Target: a DUF4160 domain-containing protein from Alphaproteobacteria.

Target sequence: MPVIFRQDGFRFFFYSNEGSPLEPIHVHVRKGEGDAKFWLSPVGLAASDGFDARTLRQLEKIVQDRATFIERAWHEHFG

Starting minibinder sequence: QKLSRREARRLGKRLYQRIRRRVARKNPRASEEDIFKLAMNGLIGKYAEPLDRAAGLSEAEAKAKKARQYDLHENGDHDAVRASF

Folding the sequences together gives this model.
């Protein structure tokens, strides 16, 4: 699955088989050993490992700032 | 100390289970699929290279395999990423 975008060394991406009708729109982010999942509507942390609280706040802000782009990418890929 | 391929696979399984337990505890509402995704990313990120180096792969080989493991995982090929360990 290709990366949707990169910012500050973070990779924001979708898993290829996610977006099944059973889950709300979301995005995954990875950097090094850190990994997180964020919901889009509304933006909020779903799950994470390997990131500290400061990083998770930074990522939430990036997701909020890029939400329209992420939503368009989701619908293009899954829709 | 070097490991046989079989020893490296066994160690990889134990490391995965340790990571999975931590992830599940930290994310009590996460689905089993989300726990797997987080734990497998953790295994790849922290342990894939050391395991392969201990099993005799060169640094270049271990890095290339790690990149492929990330690709398999992100593409949802869960059986293949598990088998790569």
């Amino acid at each position: 699955m290709p990366v949707i975008f990169r910012q500050d060394g973070f990779r924001f991406f979708f898993y290829s088989n996610e977006g099944s009708p059973l889950e709300p729109i979301h995005v995954h982010v990875r950097k090094g050993e850190g990994d997180a999942k964020f919901w889009l509507s509304p933006v909020g942390l779903a799950a994470s490992d390997g990131f500290d609280a400061r990083t998770l706040r930074q990522l939430e802000k990036i997701v909020q700032d890029r939400a329209t782009f992420i939503e368009r990418a989701w619908h293009e890929h899954f829709g | 100390q070097k490991l046989s391929r079989r020893e490296a696979r066994r160690l990889g399984k134990r490391l995965y289970q340790r990571i999975r337990r931590r992830v599940a505890r930290k994310n009590p509402r996460a689905s089993e699929e989300d726990i797997f995704k987080l734990a497998m990313n953790g295994l790849i990120g922290k342990y894939a290279e050391p395991l392969d180096r201990a099993a005799g792969l060169s640094e270049a080989e271990a890095k290339a395999k790690k990149a492929r493991q990330y690709d398999l995982h992100e593409n949802g090929d869960h059986d293949a990423v598990r088998a790569s360990f």

Every structure and outcome here reflects a computational prediction of the interface, not a laboratory measurement.

## Trial 1: Arg22 and Asn41

The binder carrying p.Arg22Glu + p.Asn41His ranked worse than the starting design, which remained the running best. In binder helix 1, Arg22 had formed a salt bridge with target Asp49, whereas the negatively charged glutamate found no lasting partner. In helix 2, Asn41 had hydrogen-bonded to target Tyr15 and Asp35. Histidine instead bonded to the backbone of target Gly32 and Gly34 and rested against Arg30, Glu33 and Asp35.

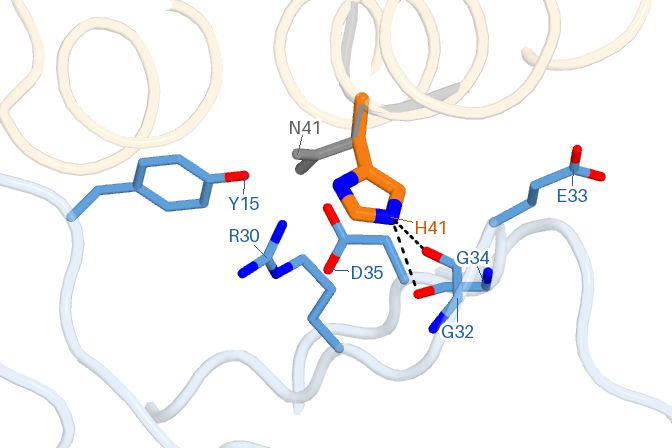
Binder p.Asn41His (old side chain gray, new orange) with target Tyr15, Arg30, Glu33 and Asp35 (blue). The close-ups each come from a single predicted structure, whose polar contacts are dashed; the text goes by what most predictions agree on, which may be fewer bonds.

## Trial 2: Asp34 and Glu74

With p.Asp34Thr + p.Glu74Lys, the modelled interface deteriorated sharply, and the binder could not be placed reliably. Binder Asp34 in helix 2 had formed a salt bridge with target Lys37, and binder Glu74 in helix 3 with target Arg11 and Arg30. Both negative charges were removed, and lysine would probably be repelled by those arginines.

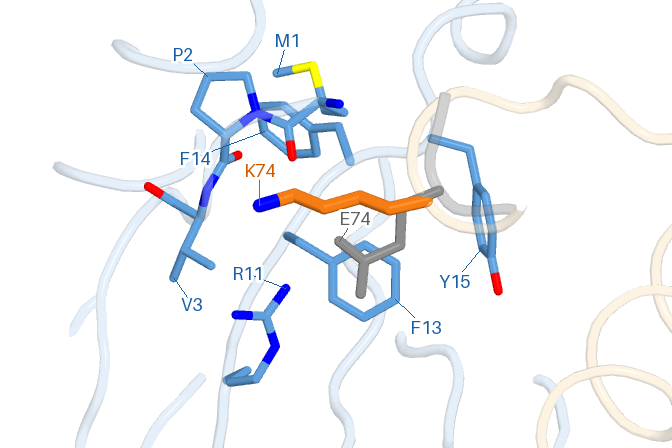
Binder p.Glu74Lys overlaid on the earlier pose, with target Arg11, Phe13 and Tyr15.

## Trial 3: Asp34 and Lys37

The pair p.Asp34Trp + p.Lys37Tyr ranked far lower and gave no dependable binding geometry. Tryptophan could not keep the salt bridge to target Lys37, while tyrosine replaced the binder's own Lys37, whose flexible chain had lain against target Tyr15. Lost charge or added aromatic bulk in helix 2 could have been responsible.

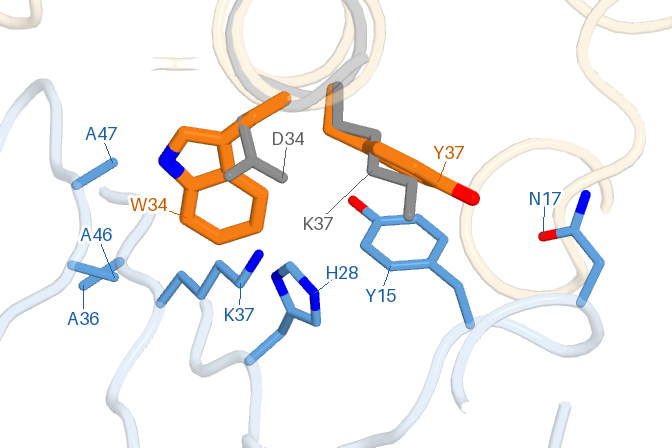
Binder p.Asp34Trp + p.Lys37Tyr overlaid on the earlier pose, with target Tyr15, His28 and Lys37.

## Trial 4: Asn41 and Tyr70

The variant p.Asn41His + p.Tyr70Leu ranked better and became the running best. Binder His41 gave up asparagine's hydrogen bonds but lay against target Arg30, Glu33 and Asp35. In helix 3, Leu70 lost tyrosine's contact with target Arg30. Binder Glu74 shifted its packing from target Phe13 to Arg30, and binder His73 drew back from target Tyr15.

The histidine ring's broader packing may have outweighed these losses, although neither replacement was tested alone. Its acceptance here suggested that p.Arg22Glu had been the liability in trial 1.

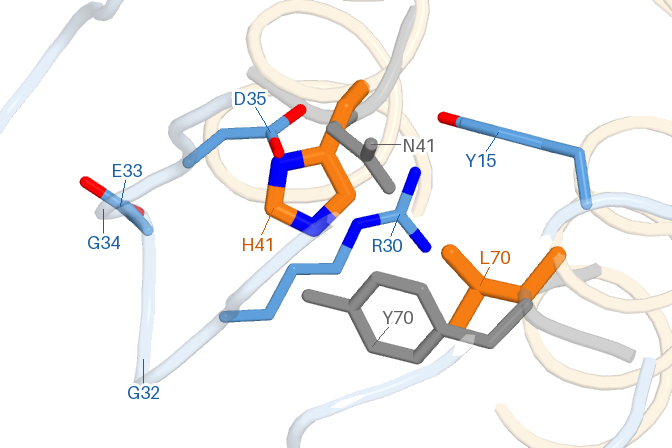
Binder p.Asn41His + p.Tyr70Leu with target Tyr15, Arg30, Glu33 and Asp35.

## Trial 5: Arg22 and Lys46

Introducing p.Arg22Met + p.Lys46Gly was expected to reduce affinity greatly, and left the binder's position uncertain. Neutral methionine could not maintain the salt bridge to target Asp49. Binder Lys46 had only grazed target Glu33, but glycine makes a backbone more flexible and may have loosened helix 2.

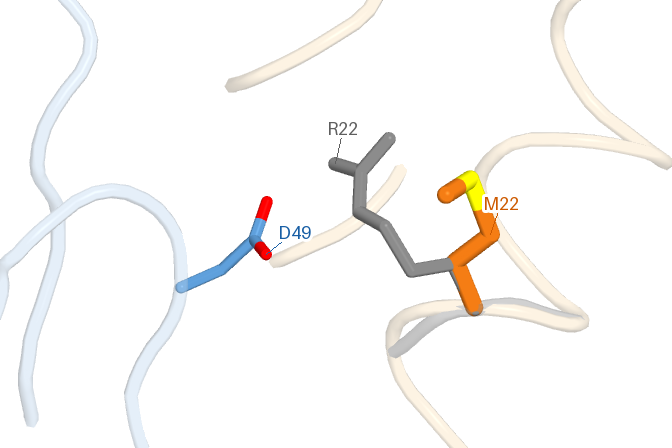
Binder p.Arg22Met overlaid on the earlier pose, with target Asp49.

## Trial 6: His41 and Lys46

The combination p.His41Phe + p.Lys46Thr was far inferior by the score, with no trustworthy model of the complex. Phenylalanine lacks histidine's polar nitrogens and may have suited the charged surface of target Arg30, Glu33 and Asp35 poorly. Threonine at binder position 46, shorter than lysine and less favorable in a helix, could also have contributed.

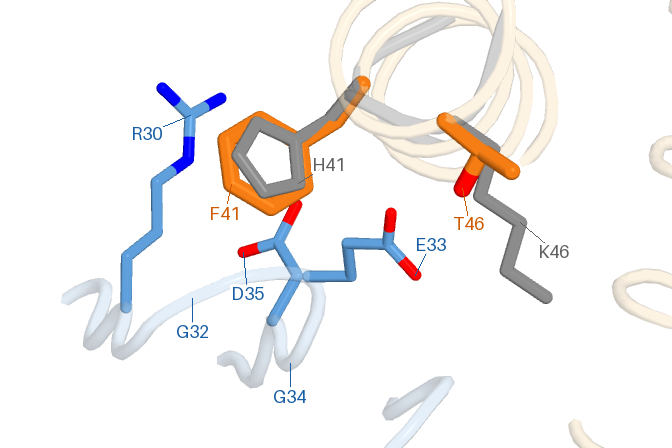
Binder p.His41Phe + p.Lys46Thr overlaid on the earlier pose, with target Arg30, Glu33 and Asp35.

## Trial 7: Leu38 and Glu74

After p.Leu38Ser + p.Glu74Arg, the design ranked far worse and its placement became unreliable. Binder Leu38 in helix 2 had nestled against target strand residues Asp35, Ala47 and Ser48, a surface that serine was probably too small to cover. Arginine, like lysine in trial 2, put positive charge where glutamate had paired with target Arg11 and Arg30.

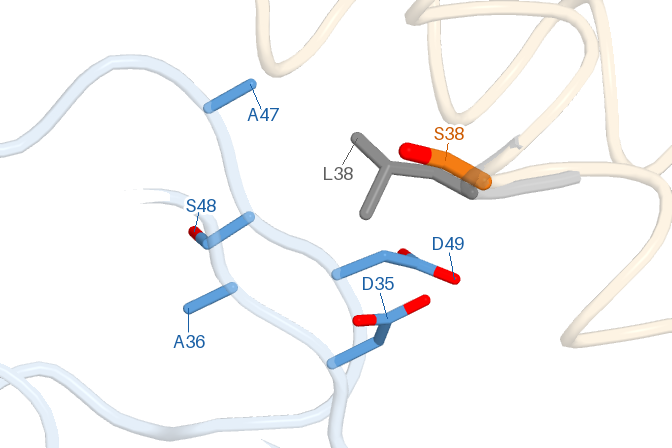
Binder p.Leu38Ser overlaid on the earlier pose, with target Asp35, Ala47 and Ser48.

## Trial 8: Asp34 and Lys46

The modelled interface deteriorated markedly with p.Asp34Ala + p.Lys46His. Alanine removed a negative charge near target Glu23, but also the salt bridge and packing with target Lys37. Binder His46 settled against target Glu33, and binder Lys37 gained a salt bridge to target Glu18. The lost aspartate pairing may have outweighed these gains, though a cost from histidine could not be excluded.

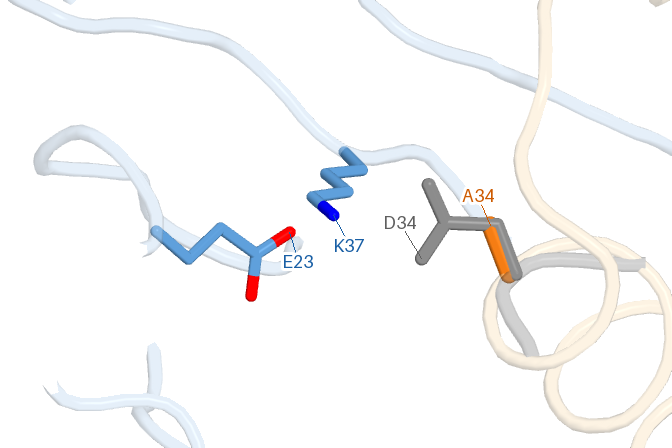
Binder p.Asp34Ala with target Glu23 and Lys37.

## Trial 9: Glu33 and Asn75

The variant p.Glu33Asp + p.Asn75Leu ranked about level with the running best and was not kept. In helix 2, binder Glu33 had hydrogen-bonded to target Ser20, whereas aspartate sat near the like-charged target Glu18. In helix 3, Leu75 exchanged asparagine's hydrogen bonds to target Met1 and Ser16 for a backbone-to-backbone bond with Asn17. Binder Lys37 again paired with target Glu18, perhaps offsetting the losses.

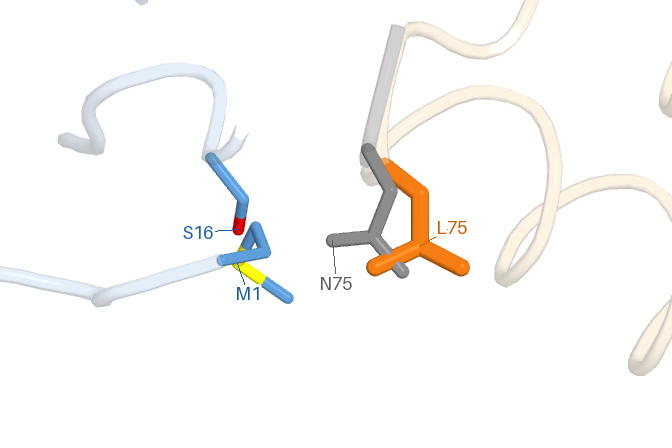
Binder p.Asn75Leu with target Met1 and Ser16.

## Trial 10: Lys46 and Gly76

With p.Lys46His + p.Gly76Lys, the design ranked much lower. Binder His46 again leaned on target Glu33. Binder loop residue Gly76 had skimmed target Glu18, and the new lysine reached Tyr15, while binder Glu74 stopped packing against target Arg30. These contacts did not readily explain so large a drop.

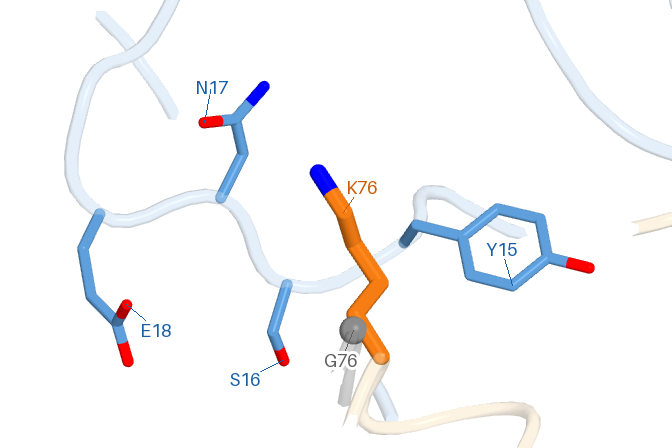
Binder p.Gly76Lys with target Tyr15, Ser16, Asn17 and Glu18.

## Trial 11: Lys26 and Glu33

The replacements p.Lys26Gln + p.Glu33Ala left the ranking essentially unchanged and were not carried forward. In binder helix 1, glutamine only brushed target Ser48 and Asp49, losing lysine's salt bridge to the latter. Alanine lost the hydrogen bond to target Ser20. Both interactions seemed dispensable, although a new salt bridge between binder Lys37 and target Glu18 may have compensated.

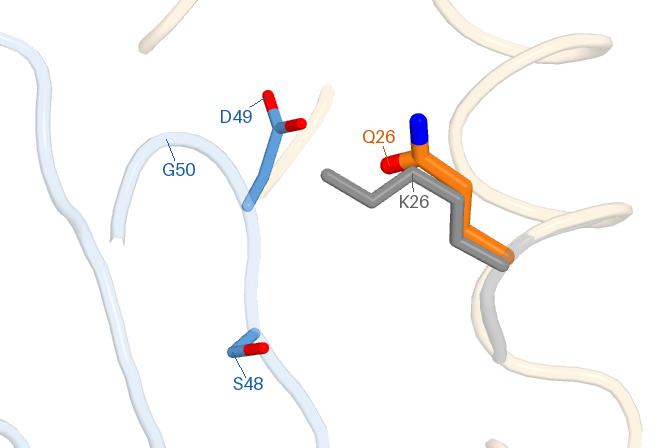
Binder p.Lys26Gln with target Ser48, Asp49 and Gly50.

## Trial 12: Leu38 and Asn75

The pair p.Leu38Arg + p.Asn75Asp was expected to reduce affinity substantially, and no convincing arrangement emerged. Long, charged arginine may have fitted poorly where leucine had met target Asp35, Ala47 and Ser48. Aspartate lacked the amide with which asparagine could donate a hydrogen bond to the target Met1 backbone. Since binder position 75 had tolerated leucine, position 38 was the likelier cause.

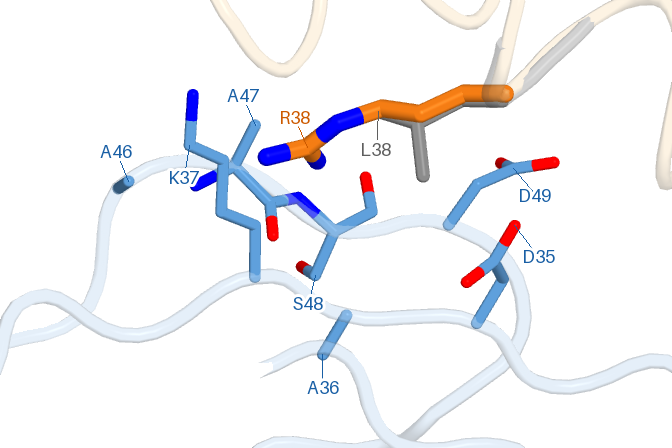
Binder p.Leu38Arg overlaid on the earlier pose, with target Asp35, Lys37, Ala47 and Ser48.

## Trial 13: Asp34 and Asn75

The design with p.Asp34Lys + p.Asn75Tyr was far inferior by the score and had no well-defined bound position. Lysine replaced the partner of target Lys37 with a like charge, and tyrosine added bulk near target Met1 and Ser16. Every variant lacking binder Asp34 had fallen steeply, suggesting that its salt bridge mattered, though each carried a second replacement.

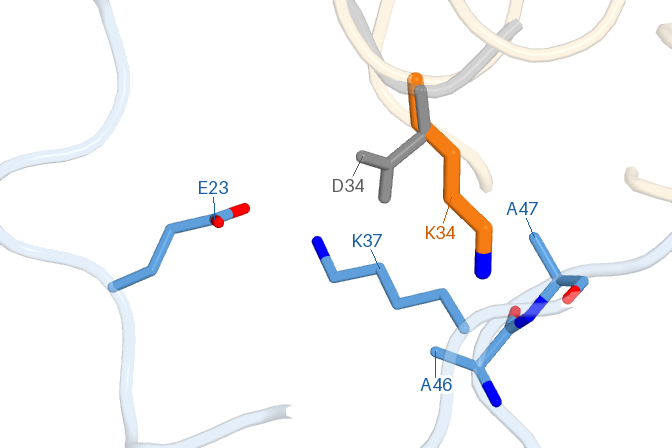
Binder p.Asp34Lys overlaid on the earlier pose, with target Glu23 and Lys37.

## Trial 14: Glu33 and Gly42

With p.Glu33His + p.Gly42Arg, the modelled interface improved, and this design became the running best. Binder Gly42 in helix 2 had made no persistent contact. Arginine formed salt bridges with target Glu33 and Asp49 and hydrogen-bonded to the backbone of that glutamate. At binder position 33, histidine bonded to target Glu18 instead of Ser20. Binder Lys37 also paired with target Glu18, while binder Lys26 lost its bridge to target Asp49.

Placing a positive charge between acidic residues plausibly helped, but so might removing a negative one near target Glu18.

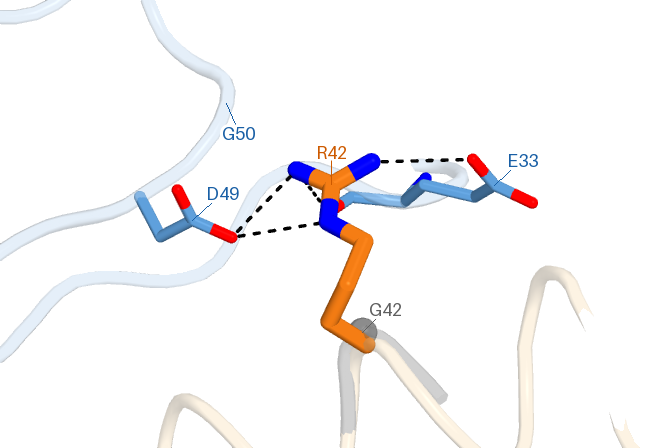
Binder p.Gly42Arg with target Glu33, Asp49 and Gly50.

## Trial 15: Leu38 and His73

The combination p.Leu38His + p.His73Val ranked far worse, leaving the binding geometry unresolved. Binder Leu38 had been resting on target Asp35, Ala47, Ser48 and Asp49, whereas His73 in helix 3 had only glancing contact with target Tyr15 and Arg30. Together with the serine and arginine variants, this suggested that leucine's nonpolar shape was hard to replace.

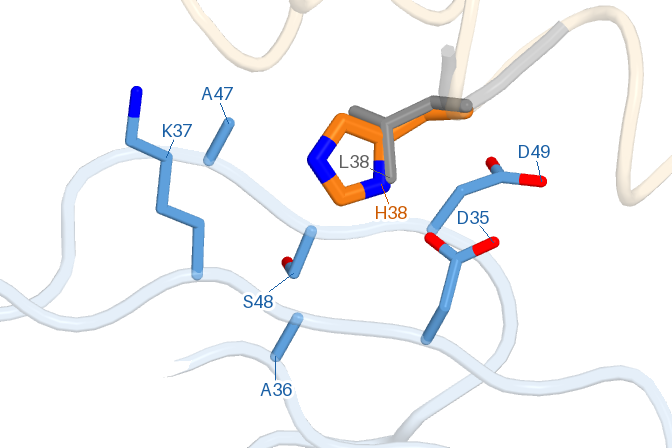
Binder p.Leu38His with target Asp35, Ala47, Ser48 and Asp49.

## Trial 16: His33 and Lys37

Introducing p.His33Asp + p.Lys37Glu made the design rank much lower, and the complex could not be modelled with confidence. Binder His33 had hydrogen-bonded to target Glu18, and binder Lys37 had formed a salt bridge with it while lying against target Tyr15. Making both positions acidic probably turned attraction into repulsion.

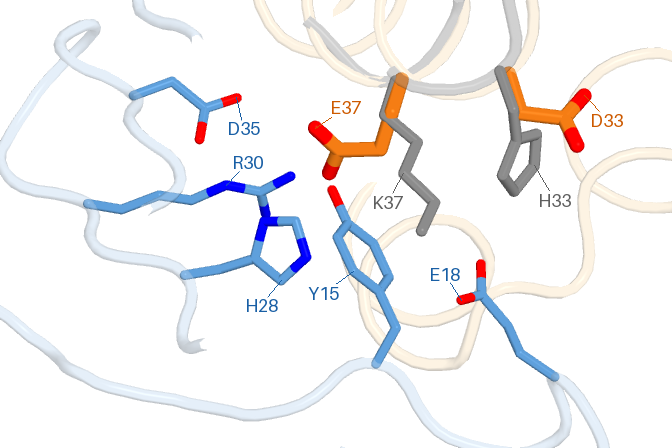
Binder p.His33Asp + p.Lys37Glu overlaid on the earlier pose, with target Tyr15 and Glu18.

## Trial 17: Gly45 and Glu74

The variant p.Gly45Ala + p.Glu74Trp was superior by the score and became the running best. In binder helix 2, alanine's methyl group made fuller contact with target Glu33. Tryptophan surrendered the salt bridges to target Arg11 and Arg30 but spread across Phe13, Tyr15, Arg30 and Asp35. Packing was lost between binder Val23 and target Asp49, and between binder His41 and target Arg30.

Position 74 therefore did not require an acid. A broad ring apparently suited this partly aromatic patch, although alanine may also have helped by steadying its helix.

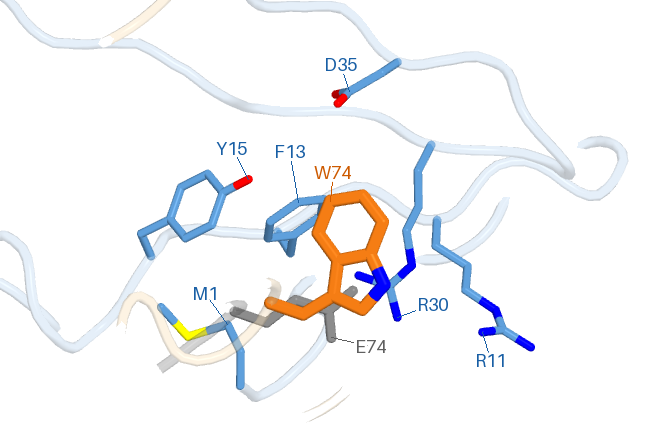
Binder p.Glu74Trp with target Arg11, Phe13, Tyr15, Arg30 and Asp35.

## Trial 18: His41 and Asn75

The pair p.His41Asn + p.Asn75Leu ranked lower and was not kept. Binder Asn41 hydrogen-bonded to target Arg30 and Asp35 but lacked histidine's packing against target Glu33. Binder Leu75 lost hold of target Met1 and only skimmed Ser16 and Asn17. Although binder Trp74 gained contacts with target Pro2, Phe14 and Ser16, binder Lys37, Leu38 and Ala45 each lost some packing. Read alongside trials 4 and 9, this suggested a preference for histidine at position 41.

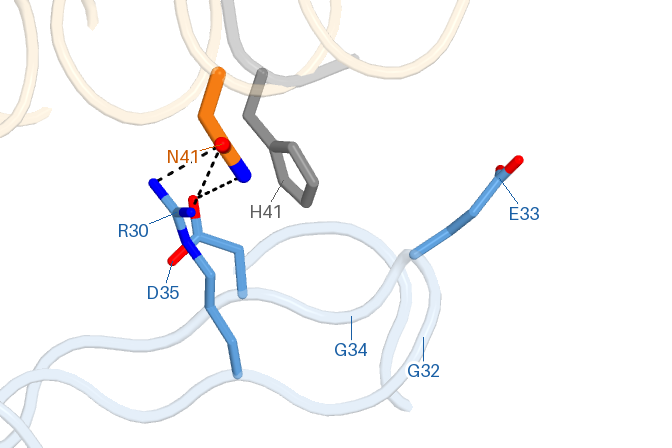
Binder p.His41Asn with target Arg30, Glu33 and Asp35.

## The overall best design

The design from trial 17 was the overall best, ranking far higher than the start with a confidently predicted interface. It carried p.Glu33His + p.Asn41His + p.Gly42Arg + p.Gly45Ala + p.Tyr70Leu + p.Glu74Trp.

Final sequence: QKLSRREARRLGKRLYQRIRRRVARKNPRASEHDIFKLAMHRLIAKYAEPLDRAAGLSEAEAKAKKARQLDLHWNGDHDAVRASF

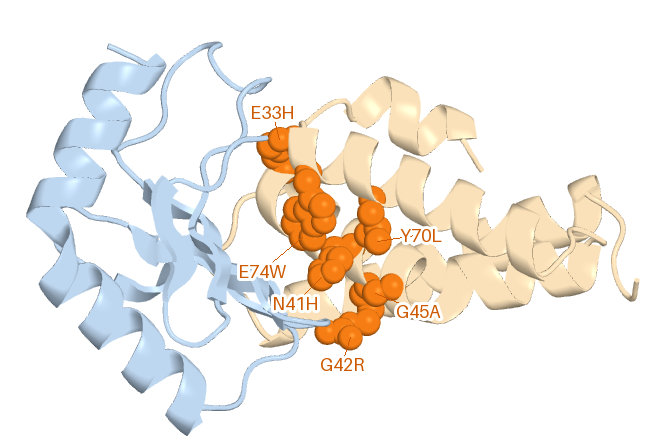
The whole final complex, with the target pale blue, the binder pale orange and side chains that differ from the start as orange spheres.

## What this target wants from a binder

Because replacements came in pairs, preferences at single positions remain inferences. The predictions favored an interface carried mainly by binder helix 2, with nonpolar Leu38 against the target strands around Ala47, a polar ring at position 41 beside target Glu33 and Asp35, and a small alanine at 45. In helix 3, they favored a large aromatic at 74, covering target Phe13 and Tyr15.

Around that packing, they favored complementary partners: binder Asp34 for target Lys37, binder Arg22 for target Asp49, binder Arg42 for target Glu33 and Asp49, and binder His33 and Lys37 for target Glu18. Binder positions 26, 33, 70 and 75 tolerated some variation.

The predictions argued against replacing binder Asp34 or Leu38, removing the positive charge at 22 or 37, or introducing one at 74. Every variant that replaced binder Lys46 also ranked far lower, so keeping it was favored even though its faint target contact did not explain why.